Scientist: The target is a bacterial phage-related protein, or possibly one domain of it: MFIELPRPLYWEGSSKKDFQAFPLAVQKHLGMCLFIVQSGRRPAASKPWHGLGSGVFELVDDHRGNTFRAVYLVRIGNGVHVLHAFQKKSKSGISTPRPDIALITRRLKQVQARYGPHKRQS

The starting binder is a nanobody, numbered sequentially rather than by an antibody scheme: EVQLVESGGRLVRTGGSLRLSCAASGSIKPISLRGWFRQAPGKEREVVALIAVYGPGTWHADFVKGRFTISRDNAKNTVYLQMNSLKPEDTAVYYCAARAGPNKPPYWGQGTQVTVSS

Here is the predicted structure of the unmutated complex.
């Protein structure tokens, strides 16, 4: 069965509002990256997000000394779900603040509950 | 309300070159991203290249790296795909696409056939 491309983009919770607060250049770059993801490919800015199972990835943009991230989920439901968008302020050794990890985890569980276990990728 | 018309698809020999065009008309002001997809018989449609309508961004899939180049002429509302070093596996219907926003379905052209012979 062919998956129709590009897949729809869904924003969980406040993730769209949070993304829209990024600098415009970051929004344009990551927006193109999200369209690549919706089209079934992996952009260079994408990295796997470890510890939350397969299908969770992050897009990363380093812009003027700040790191911006958009965490997304593929392989569940019929689309791409943006779980969280945030700016990471650099600090020694710690990659992601605990509140951001907790939010990503909570929203992932919400999406999983919507589709149930073992659902096909959208 | 956006119409996309592809042109330029034809039969070419392996190693040859071809330029595809996609003219847009209608309510095109909201369109921010344009691109090319292709679909070979029995295969899934796949993205080939994307270009920002405003600003400098382009992206090309790895399987066309160094061979295909997307470009635009905003005065003509036209996007191009320059295809060089063509291979038989590039044989497909090529579709142009245009997108107004991240939550909107893209507009599609009807496609143009590219056939690359041995």
């Amino acid at each position: 069965m062919f998956i129709e491309l590009p897949r729809p983009l869904y924003w969980e919770g406040s993730s769209k509002k949070d993304f829209q607060a990024f600098p415009l250049a970051v929004q344009k770059h990551l927006g193109m990256c999200l369209f690549i993801v919706q089209s079934g490919r992996r952009p260079a800015a994408s990295k796997p997000w470890h510890g939350l199972g397969s299908g969770v990835f992050e897009l990363v943009d380093d812009h003027r000394g700040n790191t911006f991230r958009a965490v997304y989920l593929v392989r569940i439901g019929n689309g791409v779900h943006v779980l969280h968008a945030f700016q990471k302020k650099s600090k020694s050794g710690i990659s992601t603040p605990r509140p951001d990890i907790a939010l990503i985890t909570r929203r992932l569980k919400q999406v999983q509950a919507r589709y149930g276990p073992h659902k096909r990728q959208s | 309300e956006v119409q996309l018309v592809e042109s330029g698809g034809r039969l070419v020999r392996t190693g040859g070159s071809l330029r595809l065009s996609c003219a847009a008309s209608g309510s095109i002001k909201p369109i921010s991203l344009r691109g090319w997809f292709r679909q070979a018989p029995g295969k899934e449609r796949e993205v080939v290249a994307l270009i920002a309508v405003y600003g400098p961004g382009t992206w090309h899939a790895d399987f066309v790296k160094g061979r295909f180049t997307i470009s635009r002429d905003n005065a003509k509302n036209t996007v191009y795909l320059q295809m060089n070093s063509l291979k038989p596996e590039d044989t497909a219907v090529y579709y142009c696409a245009a997108r107004a926003g991240p939550n909107k379905p893209p507009y599609w052209g009807q496609g143009t056939q590219v056939t690359v012979s041995s």

Where does it sit?

Colleague: Every structure and binding effect here is computed, not measured. The nanobody covers a target helix bearing Lys28, Met32, Phe35, Ile36 and Ser39. Binder Leu33, Phe37, Leu50 and Trp59 meet its hydrophobic face, while binder Glu46 forms a salt bridge with target Arg41. CDR3 reaches toward target Pro6 and Trp11.

Scientist: The first round mutates the binder's CDR3 with p.Pro102Ala, where proline only grazes target Leu9 and Gln38. Is the variant predicted to bind more strongly?

Colleague: No, it appears to bind far more weakly, with no reliable placement on the target. Such light contacts don't explain that, but proline's rigidity may shape the loop.

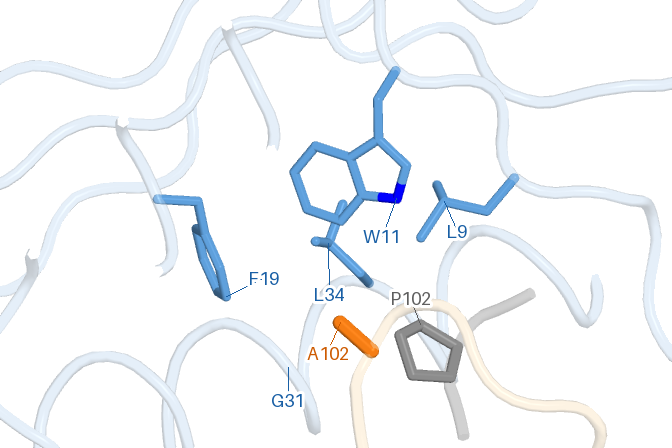
Binder p.Pro102Ala near target Leu9, Trp11 and Phe19, with the old side chain gray, the new one orange and target residues blue. These views use one predicted model apiece and draw its polar contacts as dashes; only those that persist from model to model count as bonds in the text.

Scientist: Next come p.Leu50Phe and p.Arg99His. Leu50 in CDR2 rests against target Phe35 and Ile36, while Arg99 in CDR3 touches target Phe35 and hydrogen-bonds to Gln38. Would you estimate that the pair improves, impairs or maintains binding?

Colleague: It likely impairs predicted binding. Phe50 adds target Ser39, His99 trades the Gln38 bond for contact with target Pro6, and binder Pro102 reaches Phe35. The extra bulk or lost bond may outweigh those additions.

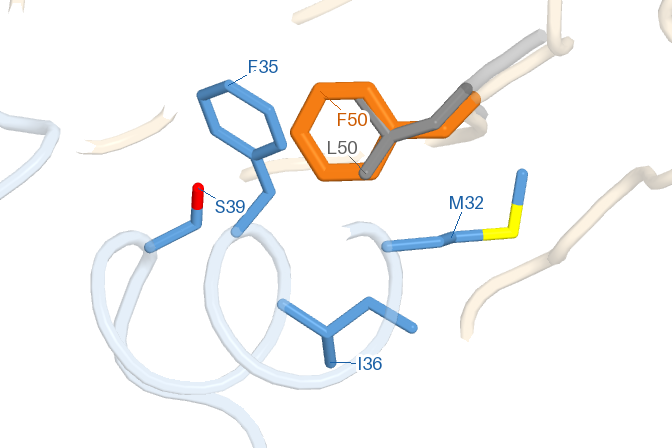
Binder p.Leu50Phe near target Phe35, Ile36 and Ser39.

Scientist: In CDR3, p.Asn103Lys replaces a hydrogen-bond partner of target Trp11. Relative to the best design so far, is it predicted to be tighter or looser?

Colleague: Much looser. No convincing complex emerges, perhaps because lysine cannot reproduce that bond and brings positive charge near target Lys16.

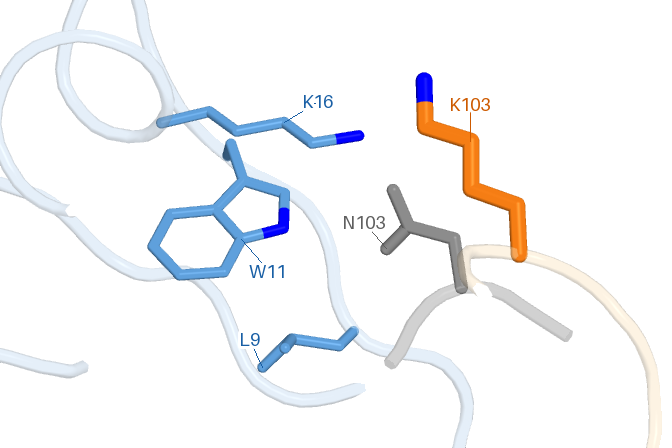
Binder p.Asn103Lys overlaid on the earlier design's pose, near target Trp11 and Lys16.

Scientist: Is p.Leu50Tyr, at the leucine against target Phe35 and Ile36, predicted to strengthen binding?

Colleague: No, binding appears far weaker, and the nanobody's position becomes uncertain. A large ring with a polar hydroxyl probably fits this hydrophobic patch poorly.

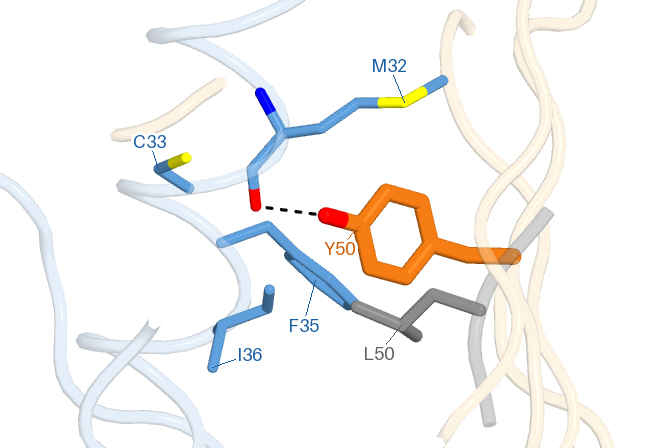
Binder p.Leu50Tyr near target Met32, Phe35 and Ile36.

Scientist: Take p.Leu33Arg with p.Pro102Thr. Leu33 in CDR1 lies against target Met32 and Phe35, and Pro102 skims target Leu9 and Gln38. What is your estimate?

Colleague: The pair is expected to impair binding. Arg33 keeps both partners, Thr102 meets Leu9, and binder Phe37 and Trp108 gain target Pro6 and Leu5, respectively. Charge on a hydrophobic surface or a more flexible loop could be the cost.

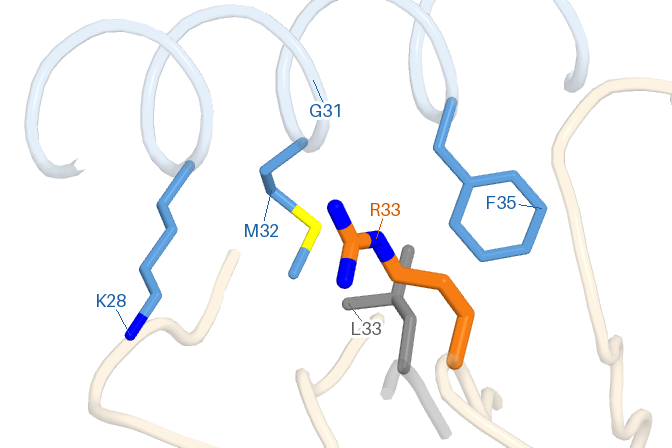
Binder p.Leu33Arg near target Lys28, Met32 and Phe35.

Scientist: Now p.Thr58Met accompanies p.Pro102Thr. Thr58 in CDR2 only brushes target Met32, as Pro102 does target Leu9 and Gln38. Tighter or looser?

Colleague: Far looser in the prediction, with no dependable binding geometry. Neither mutation is isolated, though every variant lacking Pro102 fares worse, consistent with a structural role.

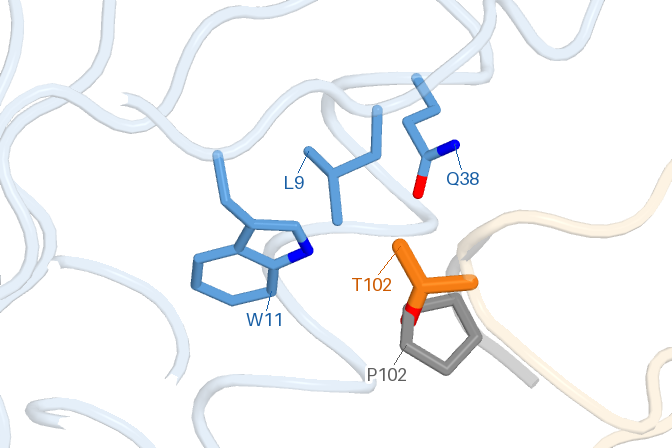
Binder p.Pro102Thr overlaid on the earlier design's pose, near target Leu9, Trp11 and Gln38.

Scientist: In CDR2, p.Trp59Met replaces a ring lying against target Ile36 and Arg41. Is stronger binding predicted?

Colleague: No, it appears much weaker, without a trustworthy pose. Flexible methionine probably cannot replace the broad, flat surface that tryptophan offers both residues.

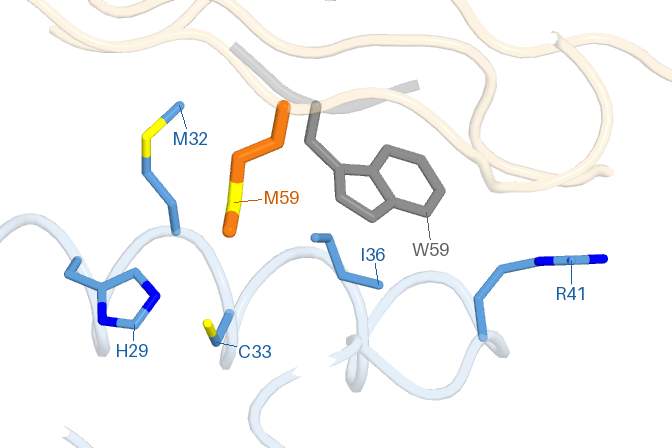
Binder p.Trp59Met near target Met32, Ile36 and Arg41.

Scientist: This round pairs p.Ser32Lys with p.Arg99Lys. Ser32 in CDR1 has no consistent partner, while Arg99 contacts target Phe35 and Gln38. Does that improve, impair or maintain binding?

Colleague: It likely improves predicted binding, and both mutations enter the best design so far. Binder Lys32 has no consistent partner here either, and Lys99 keeps Phe35 but loses the Gln38 hydrogen bond. The contacts don't explain the gain, and neither mutation can be credited alone.

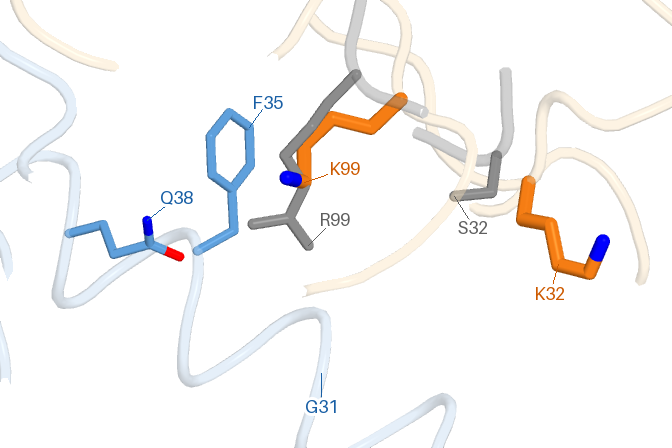
Binder p.Arg99Lys and p.Ser32Lys with target Gly31, Phe35 and Gln38.

Scientist: On that background, consider p.Leu50Phe with p.Trp59Ser. The old residues share target Ile36 and also touch Phe35 and Arg41, respectively. Is the variant tighter or looser?

Colleague: It is modelled as much looser and has no clear docking position. Serine removes a large packing surface, which the bigger residue at 50 apparently cannot make up for.

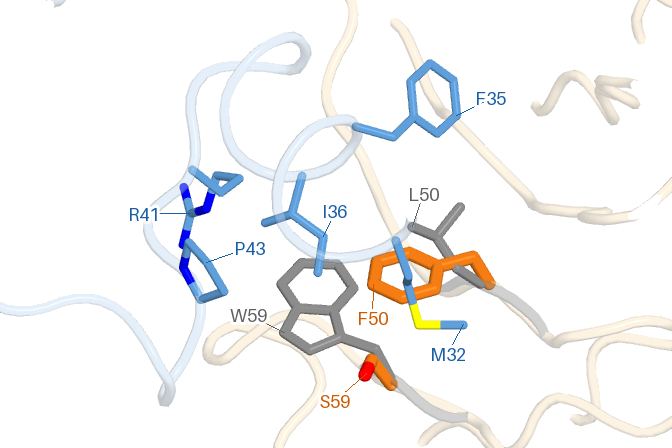
Binder p.Leu50Phe and p.Trp59Ser overlaid on the earlier design's pose, near target Phe35, Ile36 and Arg41.

Scientist: What about p.Ala52Trp with p.Trp59Met? Ala52 in CDR2 hardly reaches target Met32, and Trp59 covers target Ile36 and Arg41. Is this predicted to bind more strongly?

Colleague: No, far more weakly, and its placement is unresolved. A tryptophan elsewhere in CDR2 does not seem to substitute for the one at 59.

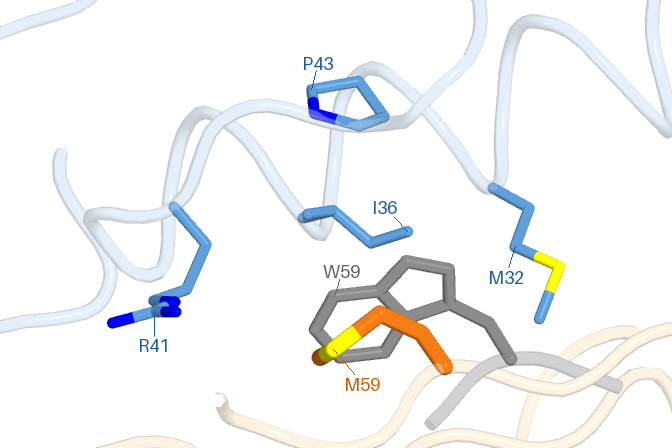
Binder p.Trp59Met near target Ile36, Arg41 and Pro43.

Scientist: Then p.Thr58Phe and p.Trp59Ala alter the light contact with target Met32 and the packing against target Ile36 and Arg41. What effect do you estimate?

Colleague: A severe impairment is predicted, leaving no credible pose. Alanine presumably leaves a gap that a neighbouring aromatic ring cannot fill.

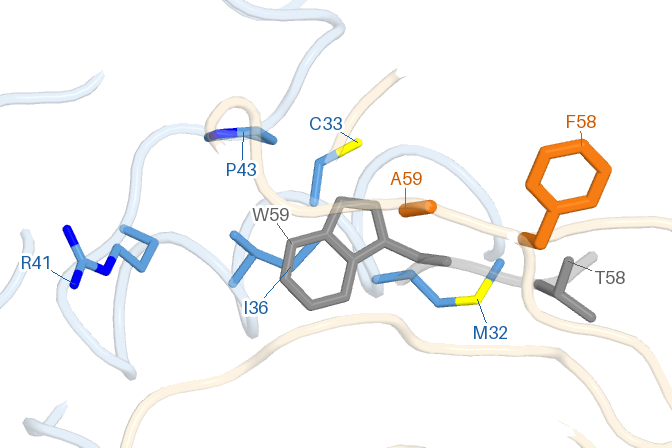
Binder p.Trp59Ala and p.Thr58Phe near target Met32, Ile36 and Arg41.

Scientist: With p.Trp59Leu and p.Lys99Val, the tryptophan on target Ile36 and Arg41 changes along with the lysine on target Phe35. Tighter or looser?

Colleague: Far looser, as computed, with no well-defined complex. Both replacements are hydrophobic but shorter, suggesting that reach and shape matter, though their effects can't be separated.

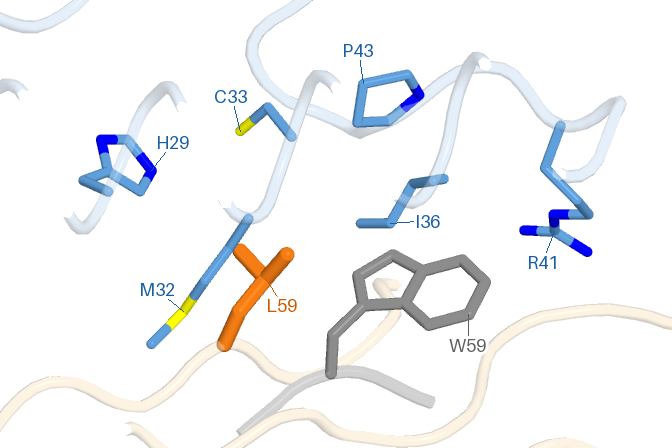
Binder p.Trp59Leu near target Met32, Ile36 and Arg41.

Scientist: Next, p.Ala52Ile changes the alanine that just brushes target Met32. Is it predicted to bind more strongly?

Colleague: Yes, it appears to bind much more strongly, and it joins the two lysines in the best design so far. Ile52 nestles against target Lys28 and Met32. The backbone of binder Tyr54 gains a hydrogen bond to Lys28, binder Trp59 reaches Met32, and binder Pro102 meets target Phe19. The branched hydrophobic side chain probably fills space that alanine leaves empty, seating the wider interface better.

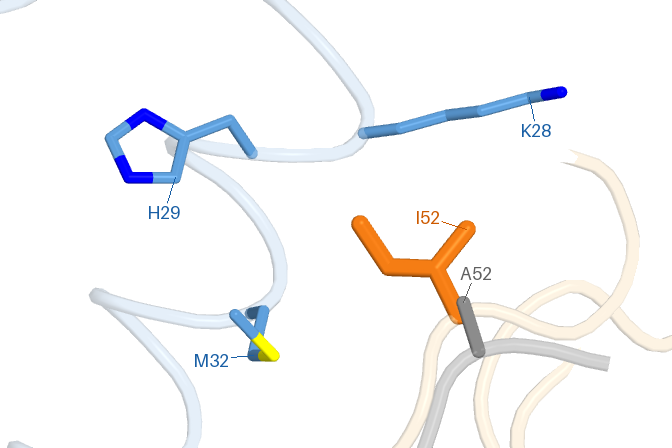
Binder p.Ala52Ile near target Lys28, His29 and Met32.

Scientist: From there come p.Leu33Phe and p.Gly57Arg. Leu33 touches target Met32 and Phe35, while Gly57 in CDR2 has no lasting contact. Is binding improved, impaired or maintained?

Colleague: Likely impaired, by the prediction. Phe33 touches target Gly31 and Met32 but loses Phe35, and Arg57 meets target His29. Binder Pro106 gains target Pro6, while binder Trp59 loses Met32. The larger ring may shift the nanobody on the helix.

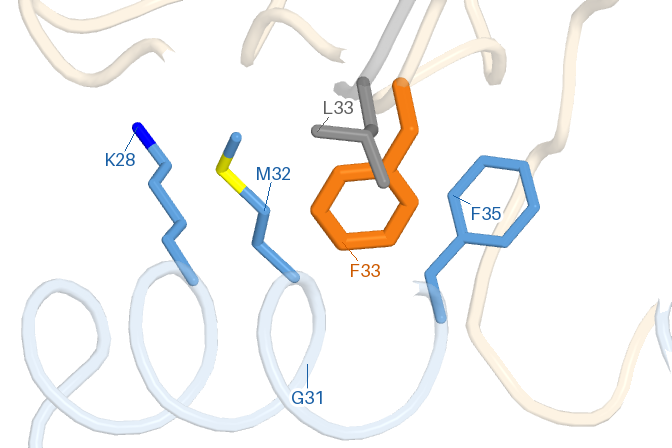
Binder p.Leu33Phe near target Gly31, Met32 and Phe35.

Scientist: Binder Asn103 now touches target Trp11 and Lys16 and still hydrogen-bonds to Trp11. Is p.Asn103Asp tighter or looser?

Colleague: Neither. Predicted affinity about matches the best design so far, so asparagine stays. Aspartate still lies against Trp11 but exchanges the hydrogen bond for a salt bridge with Lys16, plausibly an even trade.

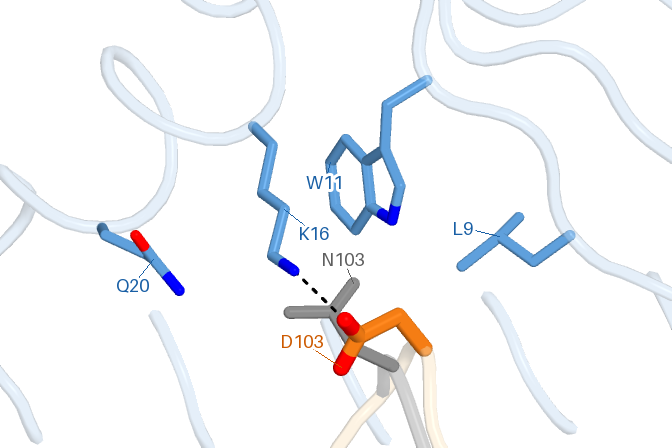
Binder p.Asn103Asp near target Trp11 and Lys16.

Scientist: Consider p.Ile52Asp with p.Tyr54Ala. Ile52 contacts target Lys28 and Met32, and the Tyr54 backbone bonds to Lys28. Is stronger binding expected?

Colleague: No, it appears far weaker. Both new residues scarcely reach the target, and binder Trp59, Pro102 and Asn103 lose target Met32, Phe19 and Lys16, respectively, although binder Pro106 gains target Pro6. Aspartate forms no salt bridge with Lys28, suggesting that this spot favors nonpolar packing, but losing the tyrosine may also contribute.

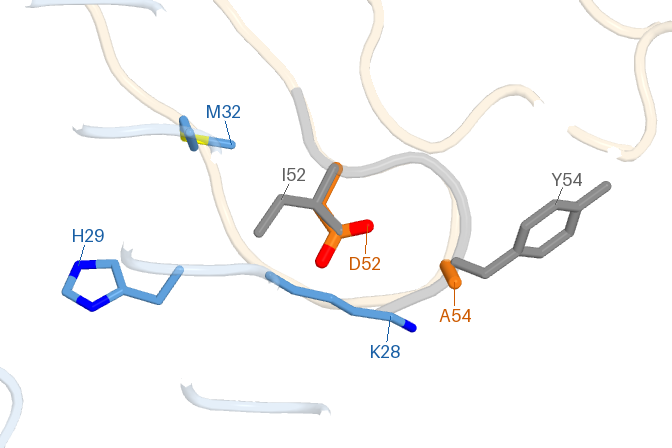
Binder p.Ile52Asp and p.Tyr54Ala near target Lys28, His29 and Met32.

Scientist: What is your estimate for p.Leu33Phe alone, at the leucine against target Met32 and Phe35?

Colleague: It likely impairs modelled binding. Phe33 keeps both partners and adds target Gly31, the binder's Pro102 backbone bonds to target Gln38, and binder Pro106 meets target Pro6. However, binder Trp59, Pro102 and Asn103 again lose target Met32, Phe19 and Lys16. Extra bulk here seems to disturb the fit elsewhere.

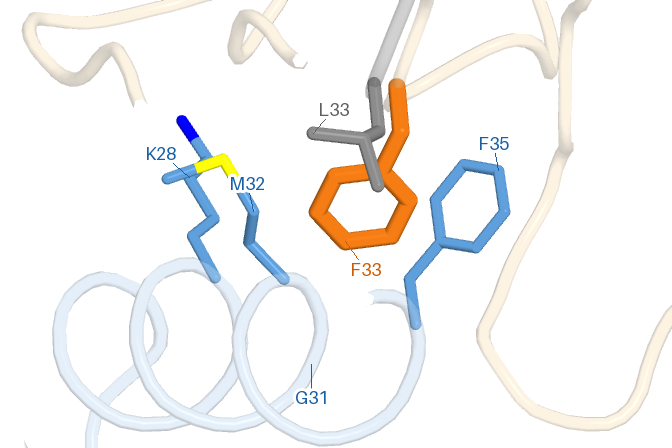
Binder p.Leu33Phe near target Lys28, Gly31, Met32 and Phe35.

Scientist: And p.Gly57Arg alone, where glycine has no regular partner? Tighter or looser?

Colleague: Neither, as predicted affinity is comparable, and glycine stays. Arg57 touches and hydrogen-bonds to target His29 and forms a salt bridge with target Asp61, but binder Tyr54 loses its backbone bond to target Lys28. That loss, plus the cost of desolvating and ordering arginine, may cancel the gains.

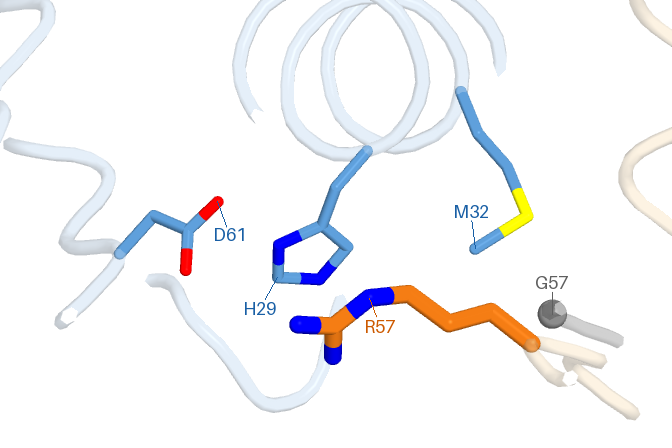
Binder p.Gly57Arg near target His29, Met32 and Asp61.

Scientist: Take p.Trp59Val with p.Asn103Gln. Trp59 spans target Met32, Ile36 and Arg41, and Asn103 engages target Trp11 and Lys16. Is the pair predicted to bind more strongly?

Colleague: No, much more weakly, with no reliable arrangement on the target. Valine is probably too small, and glutamine's extra length may misplace its amide, though their shares are unknown.

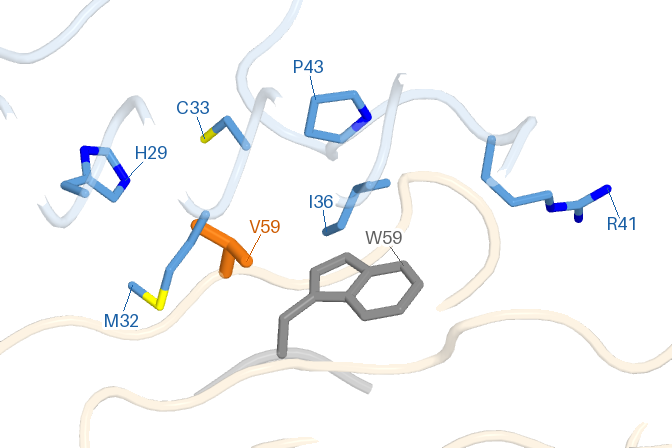
Binder p.Trp59Val near target Met32, Ile36 and Arg41.

Scientist: Which design is best overall?

Colleague: The one carrying p.Ser32Lys, p.Ala52Ile and p.Arg99Lys, which is predicted to bind far better than the start. Its interface is confidently modelled, with binder Lys32 now resting against target Lys28. Its sequence is: EVQLVESGGRLVRTGGSLRLSCAASGSIKPIKLRGWFRQAPGKEREVVALIIVYGPGTWHADFVKGRFTISRDNAKNTVYLQMNSLKPEDTAVYYCAAKAGPNKPPYWGQGTQVTVSS

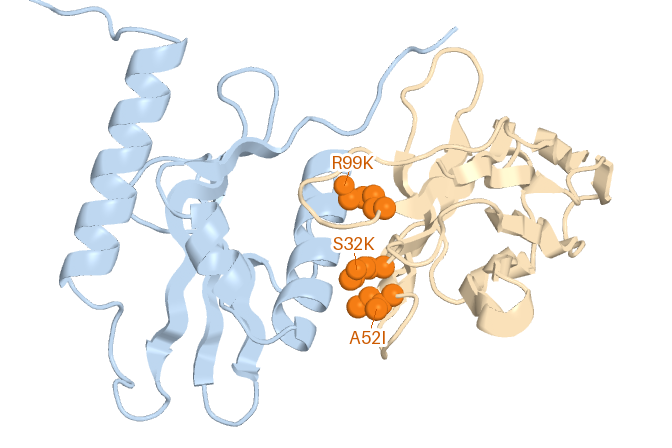
The final complex, with the target pale blue, the binder pale orange and side chains that differ from the start as orange spheres.

Scientist: So what does this target want from a binder?

Colleague: The predictions favor closely fitted hydrophobic cover for target Met32, Phe35 and Ile36. On the binder, that means isoleucine at 52, leucines at 33 and 50, and tryptophan at 59, which joins framework Glu46, Val47 and Phe63 around target Arg41. They also favor the binder's lysines at 32 and 99 as a pair, proline at 102, and a short asparagine or aspartate at 103, facing target Trp11 and Lys16.

They argue against replacing binder Trp59 or Pro102, putting aromatic rings at 33 or 50, or putting lysine at 103. Charge at 33 or 52 also looks unfavorable, though that evidence comes from paired mutations. Added contacts bring no predicted benefit in the rounds where they displace existing packing.